# A minibinder for an Alistipes cupin domain

The target is a cupin type-2 domain-containing protein from Alistipes sp.

Target sequence: MERTKAYKYLALASGFRNAKAEPFEVTVEPNDQPIHLNTHPDQEFNLVLVGSLQLQIAGNDIILNEGDSIYFDASKPHGMKALNNKNVKFLAIII

Starting binder sequence: SNKALRMKQAMIKAFVPVSEAAFEKIVEDYPKASKKKIKEAEKLLKKLLKENVKALEKKKEVTVEELMEYLFKALNKVDDFLASN

Folding the sequences together gives this model.
Amino acid sequence: MERTKAYKYLALASGFRNAKAEPFEVTVEPNDQPIHLNTHPDQEFNLVLVGSLQLQIAGNDIILNEGDSIYFDASKPHGMKALNNKNVKFLAIII
Amino acid sequence: SNKALRMKQAMIKAFVPVSEAAFEKIVEDYPKASKKKIKEAEKLLKKLLKENVKALEKKKEVTVEELMEYLFKALNKVDDFLASN
């Protein structure tokens, strides 16, 4: 399990060669901290699997429920929080 | 169930645009490829995506692992094509 400052990442793919899409299962736990904004030089697809996600991206605030998805430019400042005091789990594909 | 169906539909909806974004990154590894070869690679990808969407639609449920297997299989075939002479 890979950890970053605010999120837990579980890499989903191994053995695939030359892929330019990196899939992760991401779990975000509820917390009282202000949302932390990051950037990375990729495109990102998110699909909410369990719970509800608050995504801030390029100054926009977006709520994603189970089955909702978004595709965005991750080089813009973005950050995520779990909603409703419950864990959120989502598929992230970094391209 | 309704939840499983919604999840499958969301995965299938994302499958094509995610694959196309990844393809654009793959093409960057082949700066010497001709415009004709790149266009042929695009046609191959579109054919594979169409076939894969049909296969995924027939499943009662689609897991994340299955989605990724379909995605990487298509991308690896296109990468192999671009790498060939």
């Amino acid at each position: 399990m890979e950890r970053t400052k605010a999120y837990k990442y579980l890499a989903l793919a191994s053995g695939f060669r030359n892929a330019k899409a990196e899939p992760f299962e991401v779990t975000v736990e509820p917390n009282d901290q202000p949302i932390h904004l990051n950037t990375h030089p990729d495109q990102e697809f998110n699909l909410v699997l369990v719970g509800s996600l608050q995504l801030q991206i390029a100054g926009n605030d977006i709520i994603l429920n189970e089955g909702d998805s978004i595709y965005f430019d991750a080089s813009k400042p973005h950050g995520m929080k779990a909603l409703n005091n419950k864990n959120v789990k989502f598929l992230a594909i970094i391209i | 169930s309704n939840k499983a169906l919604r999840m499958k539909q969301a995965m299938i909806k994302a499958f094509v645009p995610v694959s196309e974004a990844a393809f654009e990154k793959i093409v960057e590894d082949y700066p010497k490829a001709s415009k004709k070869k790149i266009k042929e690679a695009e046609k191959l990808l579109k054919k594979l995506l169409k076939e894969n969407v049909k296969a995924l639609e027939k499943k009662k449920e689609v897991t994340v692992e299955e989605l990724m297997e379909y995605l990487f299989k298509a991308l690896n075939k296109v990468d192999d094509f671009l790498a060939s002479n």

All structures and effects on binding described here are computational predictions, and none has been measured in a laboratory.

## The loop around target Arg17 and Lys20

The first candidate carries K25R in the binder's first helix, where Lys25 rests against target Lys20 and Ile95. K25R versus the parent sequence, meaning the best design so far: predicted binding is about equivalent. Arginine keeps both contacts and adds a hydrogen bond to the Ile95 backbone, while binder Ala10 loses touch with target Leu47. The new bond may do little more than replace one made with water. Lysine stays.

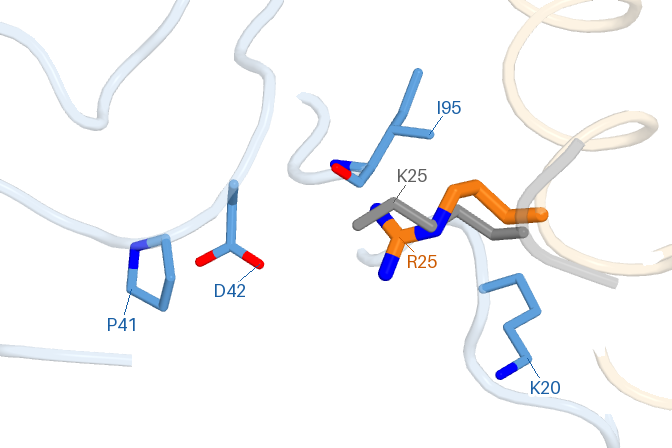
K25R, with the old side chain in gray, the new one in orange, and target Lys20, Pro41, Asp42 and Ile95 in blue. Each close-up shows one of several predicted models, with close polar atoms joined by dashes; the text follows the consensus of the predictions, so the two can differ.

I26Y changes the next binder residue, an isoleucine that also leans on target Lys20. The predicted affinity is essentially flat. Tyrosine preserves that contact and hydrogen-bonds to the backbone of target Asn18, and binder Ala10 again parts from target Leu47. There seems to be room for a ring beside this loop but little reward for it, and the mutation is set aside.

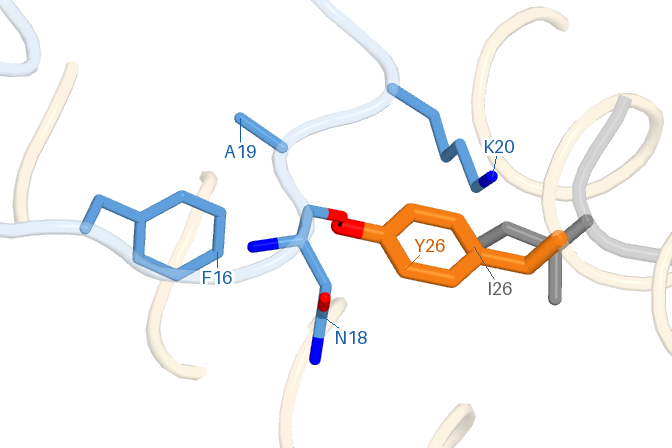
I26Y beside target Phe16, Asn18, Ala19 and Lys20.

In the binder's third helix, N76D replaces an asparagine lying against target Arg17. Introduced into the binder, it gives a computed affinity that is roughly conserved. Aspartate stays against Arg17 and adds a salt bridge and a backbone hydrogen bond, while binder Ile26 reaches target Asn18. Surface ion pairs often barely repay the cost of shedding water, which may apply here. The parent sequence is unchanged.

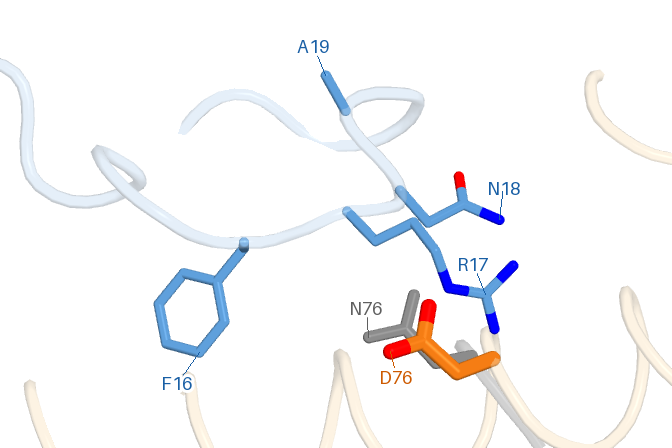
N76D with target Phe16, Arg17, Asn18 and Ala19.

## The strand surface and its borders

The next candidate combines K3N, R6K, A22L and M68E. Binder Lys3 forms a salt bridge with target Glu66, and binder Arg6 hydrogen-bonds to that residue's backbone. Binder Ala22 touches target Lys20, and binder Met68 covers target Pro23 and Ile93. This set versus the parent sequence: predicted binding is weaker.

Neither Asn3 nor Lys6 holds a steady contact. Leu22 extends to target Ala21 and Ile95, but Glu68 keeps only Pro23. Losing the links to Glu66 and placing a charge on a nonpolar surface are both plausible costs, although their shares cannot be separated. None of the mutations is kept.

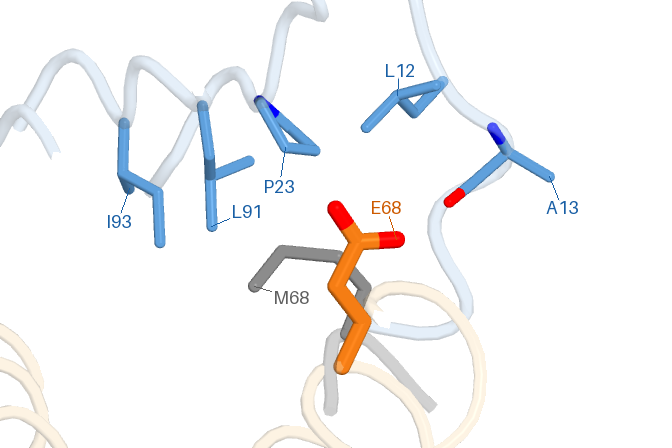
M68E with target Leu12, Ala13, Pro23, Leu91 and Ile93.

F15L alters a phenylalanine in the binder's first helix that has no lasting contact with the target. The predicted affinity goes up. Leucine makes no steady contact either. Elsewhere, binder Asp29 replaces Asp79 as a hydrogen-bond partner of target Asn18, and binder Val64 loses target Leu91. These shifts do not explain the gain, which might arise from how the binder's own helices fit together. F15L enters the parent sequence.

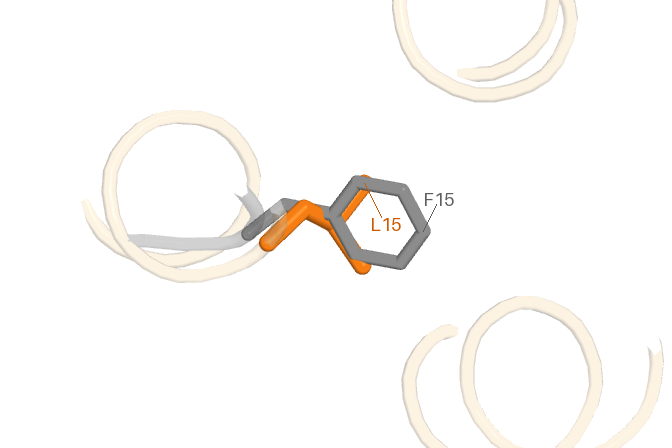
F15L, with no target residue near enough to be drawn.

A14F, V64L, F72M and N76S come together. Binder Ala14 touches target Phe45, and binder Val64 touches target Leu49. The binder's Phe72 sits against target Ala13, Phe16 and Pro23, while its Asn76 meets the target loop from Gly15 to Arg17 through packing and hydrogen bonds. Introduced into the binder, the set gives a modelled affinity that is improved, and all four mutations are carried forward.

Phe14 spreads across target Phe45, Asn46, Leu47, Ser69, Leu91 and Ile93. Leu64 adds target Leu12, Glu25 and Leu91, Met72 adds target Ala21, and Ser76 has no steady partner. Fuller coverage of the largely hydrophobic strands is a reasonable explanation, but this candidate cannot assign the gain to any one mutation.

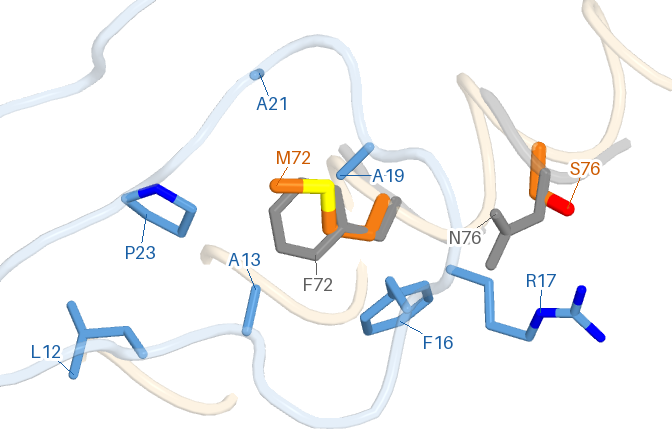
F72M and N76S with target Ala13, Phe16, Arg17, Ala21 and Pro23.

## From target Leu91 and Ile95 to the adjoining loop

A21P and L67W change a binder alanine that nestles against target Phe45 and Ile95, and a binder leucine that only grazes target Leu91. The pair versus the parent sequence: predicted binding is far weaker. The binder can no longer be placed reliably on the target, so there are no new contacts to interpret. Proline lacks the backbone hydrogen-bond donor that a helix uses and may distort the first helix, while tryptophan may crowd the third. Both are discarded.

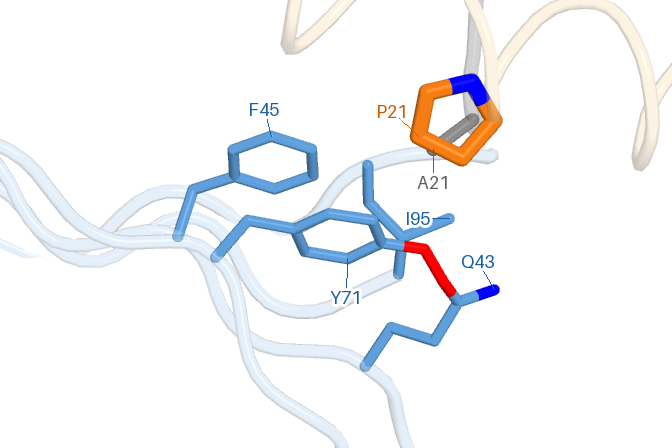
A21P with target Gln43, Phe45, Tyr71 and Ile95.

L75Q replaces a binder leucine that, in this parent sequence, just brushes target Ala21. The computed affinity stays about level. Glutamine hydrogen-bonds to the backbone of target Lys20 and Ala21, but binder Met11 and Leu64 lose their contacts with target Leu47 and Leu49, respectively. Polar gains and nonpolar losses may cancel. Leucine remains.

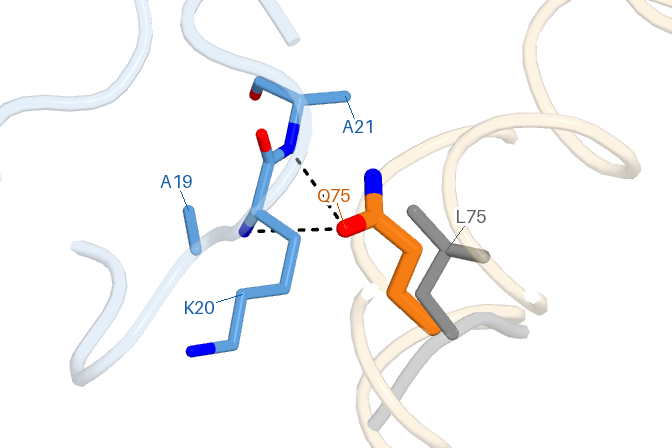
L75Q beside target Ala19, Lys20 and Ala21.

K25A and L67F shorten the binder lysine that lies along target Lys20 and Ile95, and enlarge the binder leucine at the edge of target Leu91. Introduced together, they give an expected affinity that is broadly conserved. Ala25 reaches only Lys20, whereas Phe67 settles against Leu91. The effects could offset each other, or both could be small. Position 67 appears able to accept at least this aromatic ring, but the pair is not adopted.

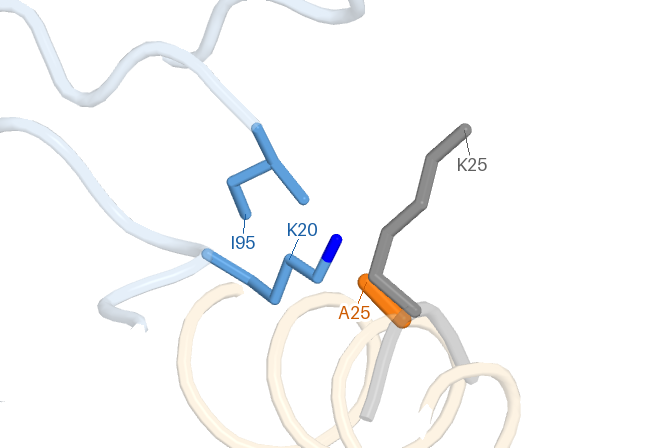
K25A with target Lys20 and Ile95.

Another candidate brings A10Q, A21L, I26L and M68Q. In the first helix, Ala10 sits against target Gly67, Ala21 against target Phe45 and Ile95, and Ile26 against target Lys20. Binder Met68 spans target Leu12, Pro23, Leu91 and Ile93. This combination versus the parent sequence: modelled binding is much weaker, and it is dropped.

No dependable arrangement of the complex emerges. Larger side chains may not fit where the alanines approach the target, and glutamine may suit the nonpolar patch less well than methionine. Replacing binder Ala21 and making position 68 polar have each now accompanied two predicted losses, though always alongside other mutations.

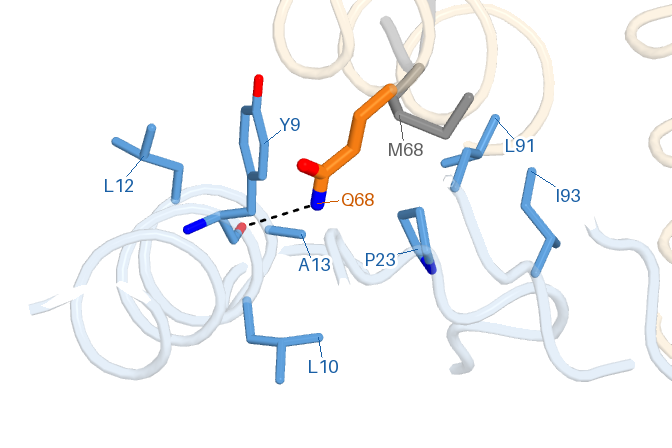
M68Q among target Leu12, Ala13, Pro23, Leu91 and Ile93.

## The face of the binder's third helix

L64V and M72F restore two starting residues. Binder Leu64 touches target Leu12, Glu25, Leu49 and Leu91, and binder Met72 touches target Ala13, Phe16, Ala21 and Pro23. The predicted affinity rises, and this candidate becomes the parent sequence.

Val64 keeps only Leu49 and Leu91, while Phe72 lies among target Ser14, Phe16, Ala19, Ala21 and Pro23. A rigid ring may fill this site better than flexible methionine, although valine could also contribute. The reversal suggests that the earlier four-mutation gain comes from A14F, N76S or both, which remain in place.

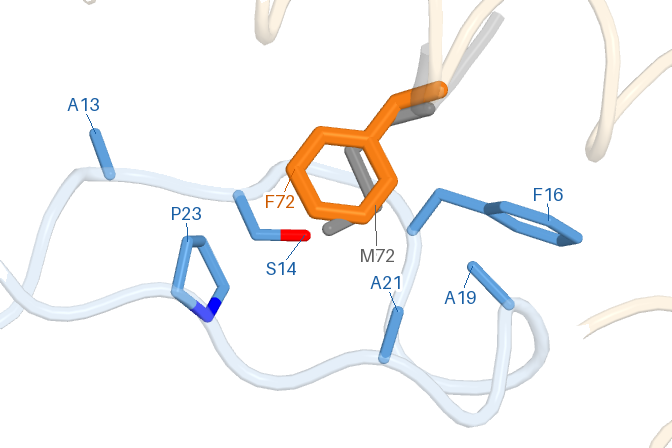
M72F with target Ala13, Ser14, Phe16, Ala19, Ala21 and Pro23.

L75F and D79S lie farther along the same helix. Binder Leu75 now rests on target Phe16, and binder Asp79 on target Phe16 and Asn18. Introduced into the binder, the pair gives a predicted affinity that is compromised. Phe75 only skims target Ala21, and Ser79 scarcely reaches target Arg17 and Asn18. Both have let go of Phe16, perhaps because the ring fits poorly and serine is too short. Neither is retained.

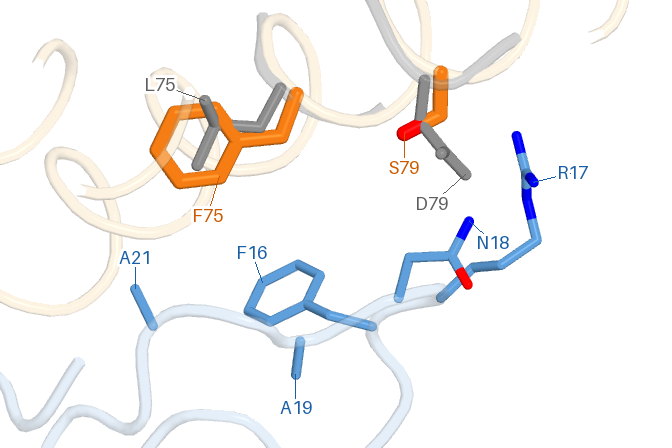
L75F and D79S with target Phe16, Arg17, Asn18, Ala19 and Ala21.

V64T and S76I change the binder valine against target Leu49 and Leu91, and the binder serine now touching target Phe16. These mutations versus the parent sequence: computed binding is about equivalent. Threonine, similar to valine in shape, keeps Leu49 and trades Leu91 for packing and a hydrogen bond with target Glu25. Ile76 finds no partner beyond Phe16. Both sites seem to allow some variation in polarity, and the parent sequence stands.

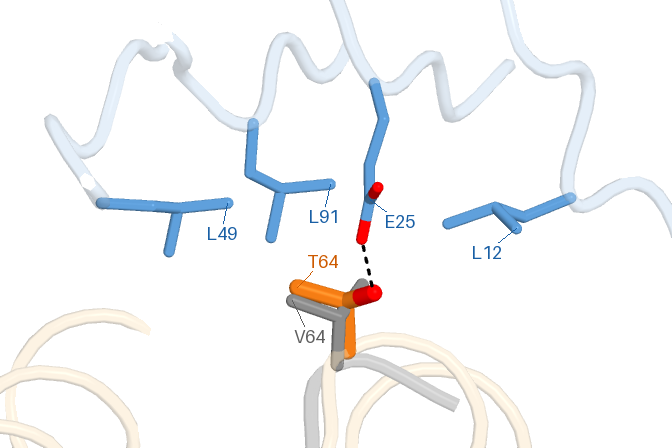
V64T with target Leu12, Glu25, Leu49 and Leu91.

## The binder's first helix and its neighbors

F14L removes the binder ring that covers target Phe45, Asn46, Leu47, Ser69, Leu91 and Ile93. The predicted affinity is nearly flat. Leucine touches only Leu47, while binder Pro17 picks up target Phe45. A medium-sized hydrophobic residue may suffice, perhaps with help from that new contact, so a broad footprint does not prove that a side chain is indispensable. Phe14 stays.

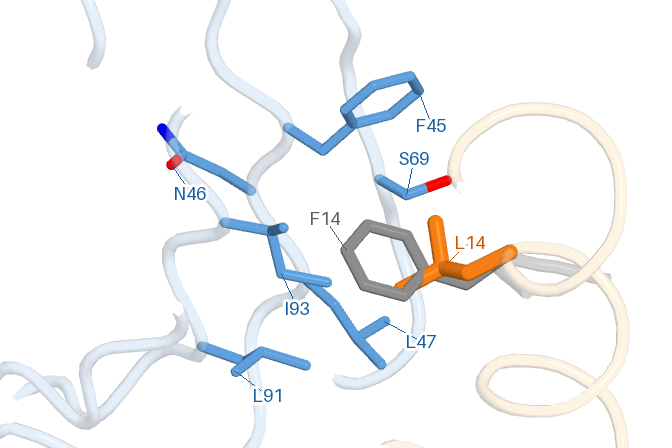
F14L against target Phe45, Asn46, Leu47, Ser69, Leu91 and Ile93.

V18A and F72Y affect both contacting helices. Binder Val18 sits on target Phe45 and Ile93, and binder Phe72 occupies the site lined by target Ser14, Phe16, Ala19, Ala21 and Pro23. Introduced together, they give a modelled affinity that is severely compromised, and they are rejected.

Ala18 loses both partners and hardly reaches target Ile95. Tyr72 hydrogen-bonds to the backbone of target Ala21 and exchanges Ser14 and Pro23 for target Leu12 and Ala13. A gap over the strands, a ring displaced to accommodate its hydroxyl, or both could account for the loss.

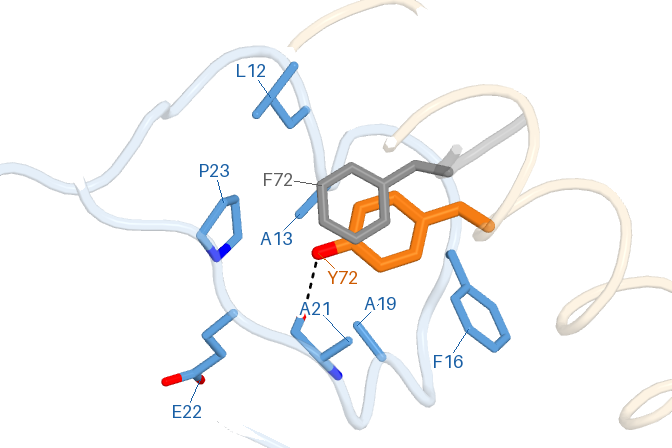
F72Y with target Leu12, Ala13, Phe16, Ala19, Ala21 and Pro23.

K3N, A10E, I26R and L75M alter the binder lysine paired with target Glu66 and the residues resting on target Gly67, Lys20 and Phe16, respectively. This set versus the parent sequence: predicted binding is far weaker.

Asn3 makes a hydrogen bond in place of the salt bridge, Arg26 adds a bond to the backbone of target Asn18, and Met75 retains only a faint contact with Phe16. Glu10 lies against target Leu47 and hydrogen-bonds to target Ser69. Binder Phe14 loses both of those residues and Asn46, and meets target Tyr71 instead. The glutamate may intrude on the hydrophobic patch and displace the ring, though the other mutations could share the cost. The set is not kept.

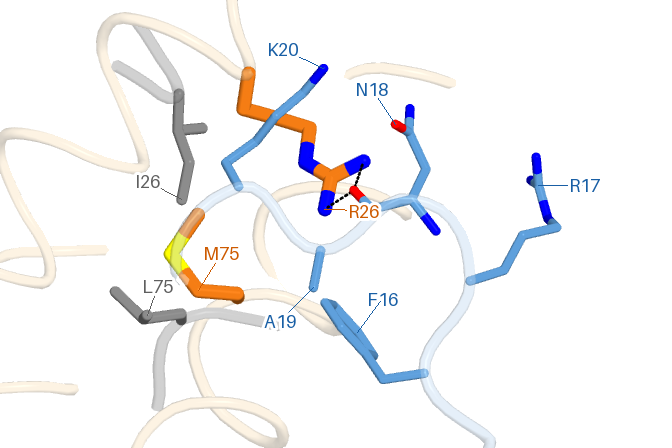
I26R and L75M along target Phe16, Arg17, Asn18, Ala19 and Lys20.

## The interface as a whole

The best design carries A14F, F15L and N76S. It is predicted to bind far better than the starting binder, and its interface is modelled with confidence.

Final binder sequence: SNKALRMKQAMIKFLVPVSEAAFEKIVEDYPKASKKKIKEAEKLLKKLLKENVKALEKKKEVTVEELMEYLFKALSKVDDFLASN

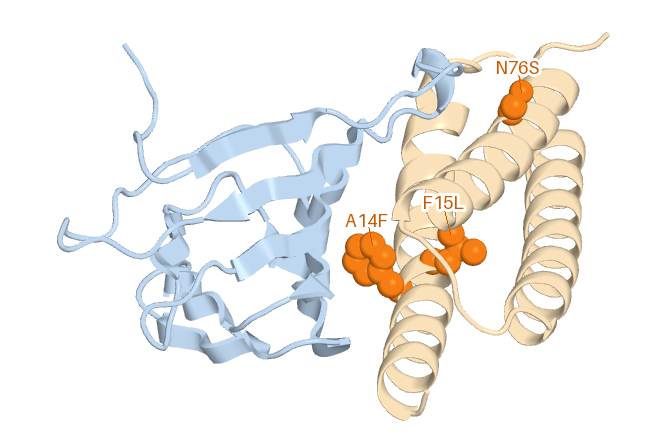
The final complex, with the target in pale blue, the binder in pale orange, and side chains that differ from the start as orange spheres.

The predictions favor two helices that lay hydrophobic side chains across target Phe45, Leu47, Leu49, Leu91, Ile93 and Ile95. In the binder's first helix, this means methionines at 7 and 11, phenylalanine or leucine at 14, valine at 18, and small alanines at 10 and 21. Leucine is preferred to phenylalanine at 15, despite making no steady target contact. The third helix supplies a compact residue such as valine at 64 and methionine at 68. Its Phe72 fits between target Phe16 and Pro23, with binder Leu75, Ser76 and Asp79 also meeting Phe16.

At the margins, binder Lys3 and Asp29 pair with target Glu66 and Lys20, but extra polar bonds from positions 25, 26, 75 or 76 bring no clear predicted benefit. The predictions disfavor combinations that enlarge binder Ala10, put proline or leucine at 21, shrink Val18, make 68 or 72 more polar, or withdraw 75 and 79 from target Phe16. Each of these cautions rests on mutations made together, so it is firmer for the combination than for any single position.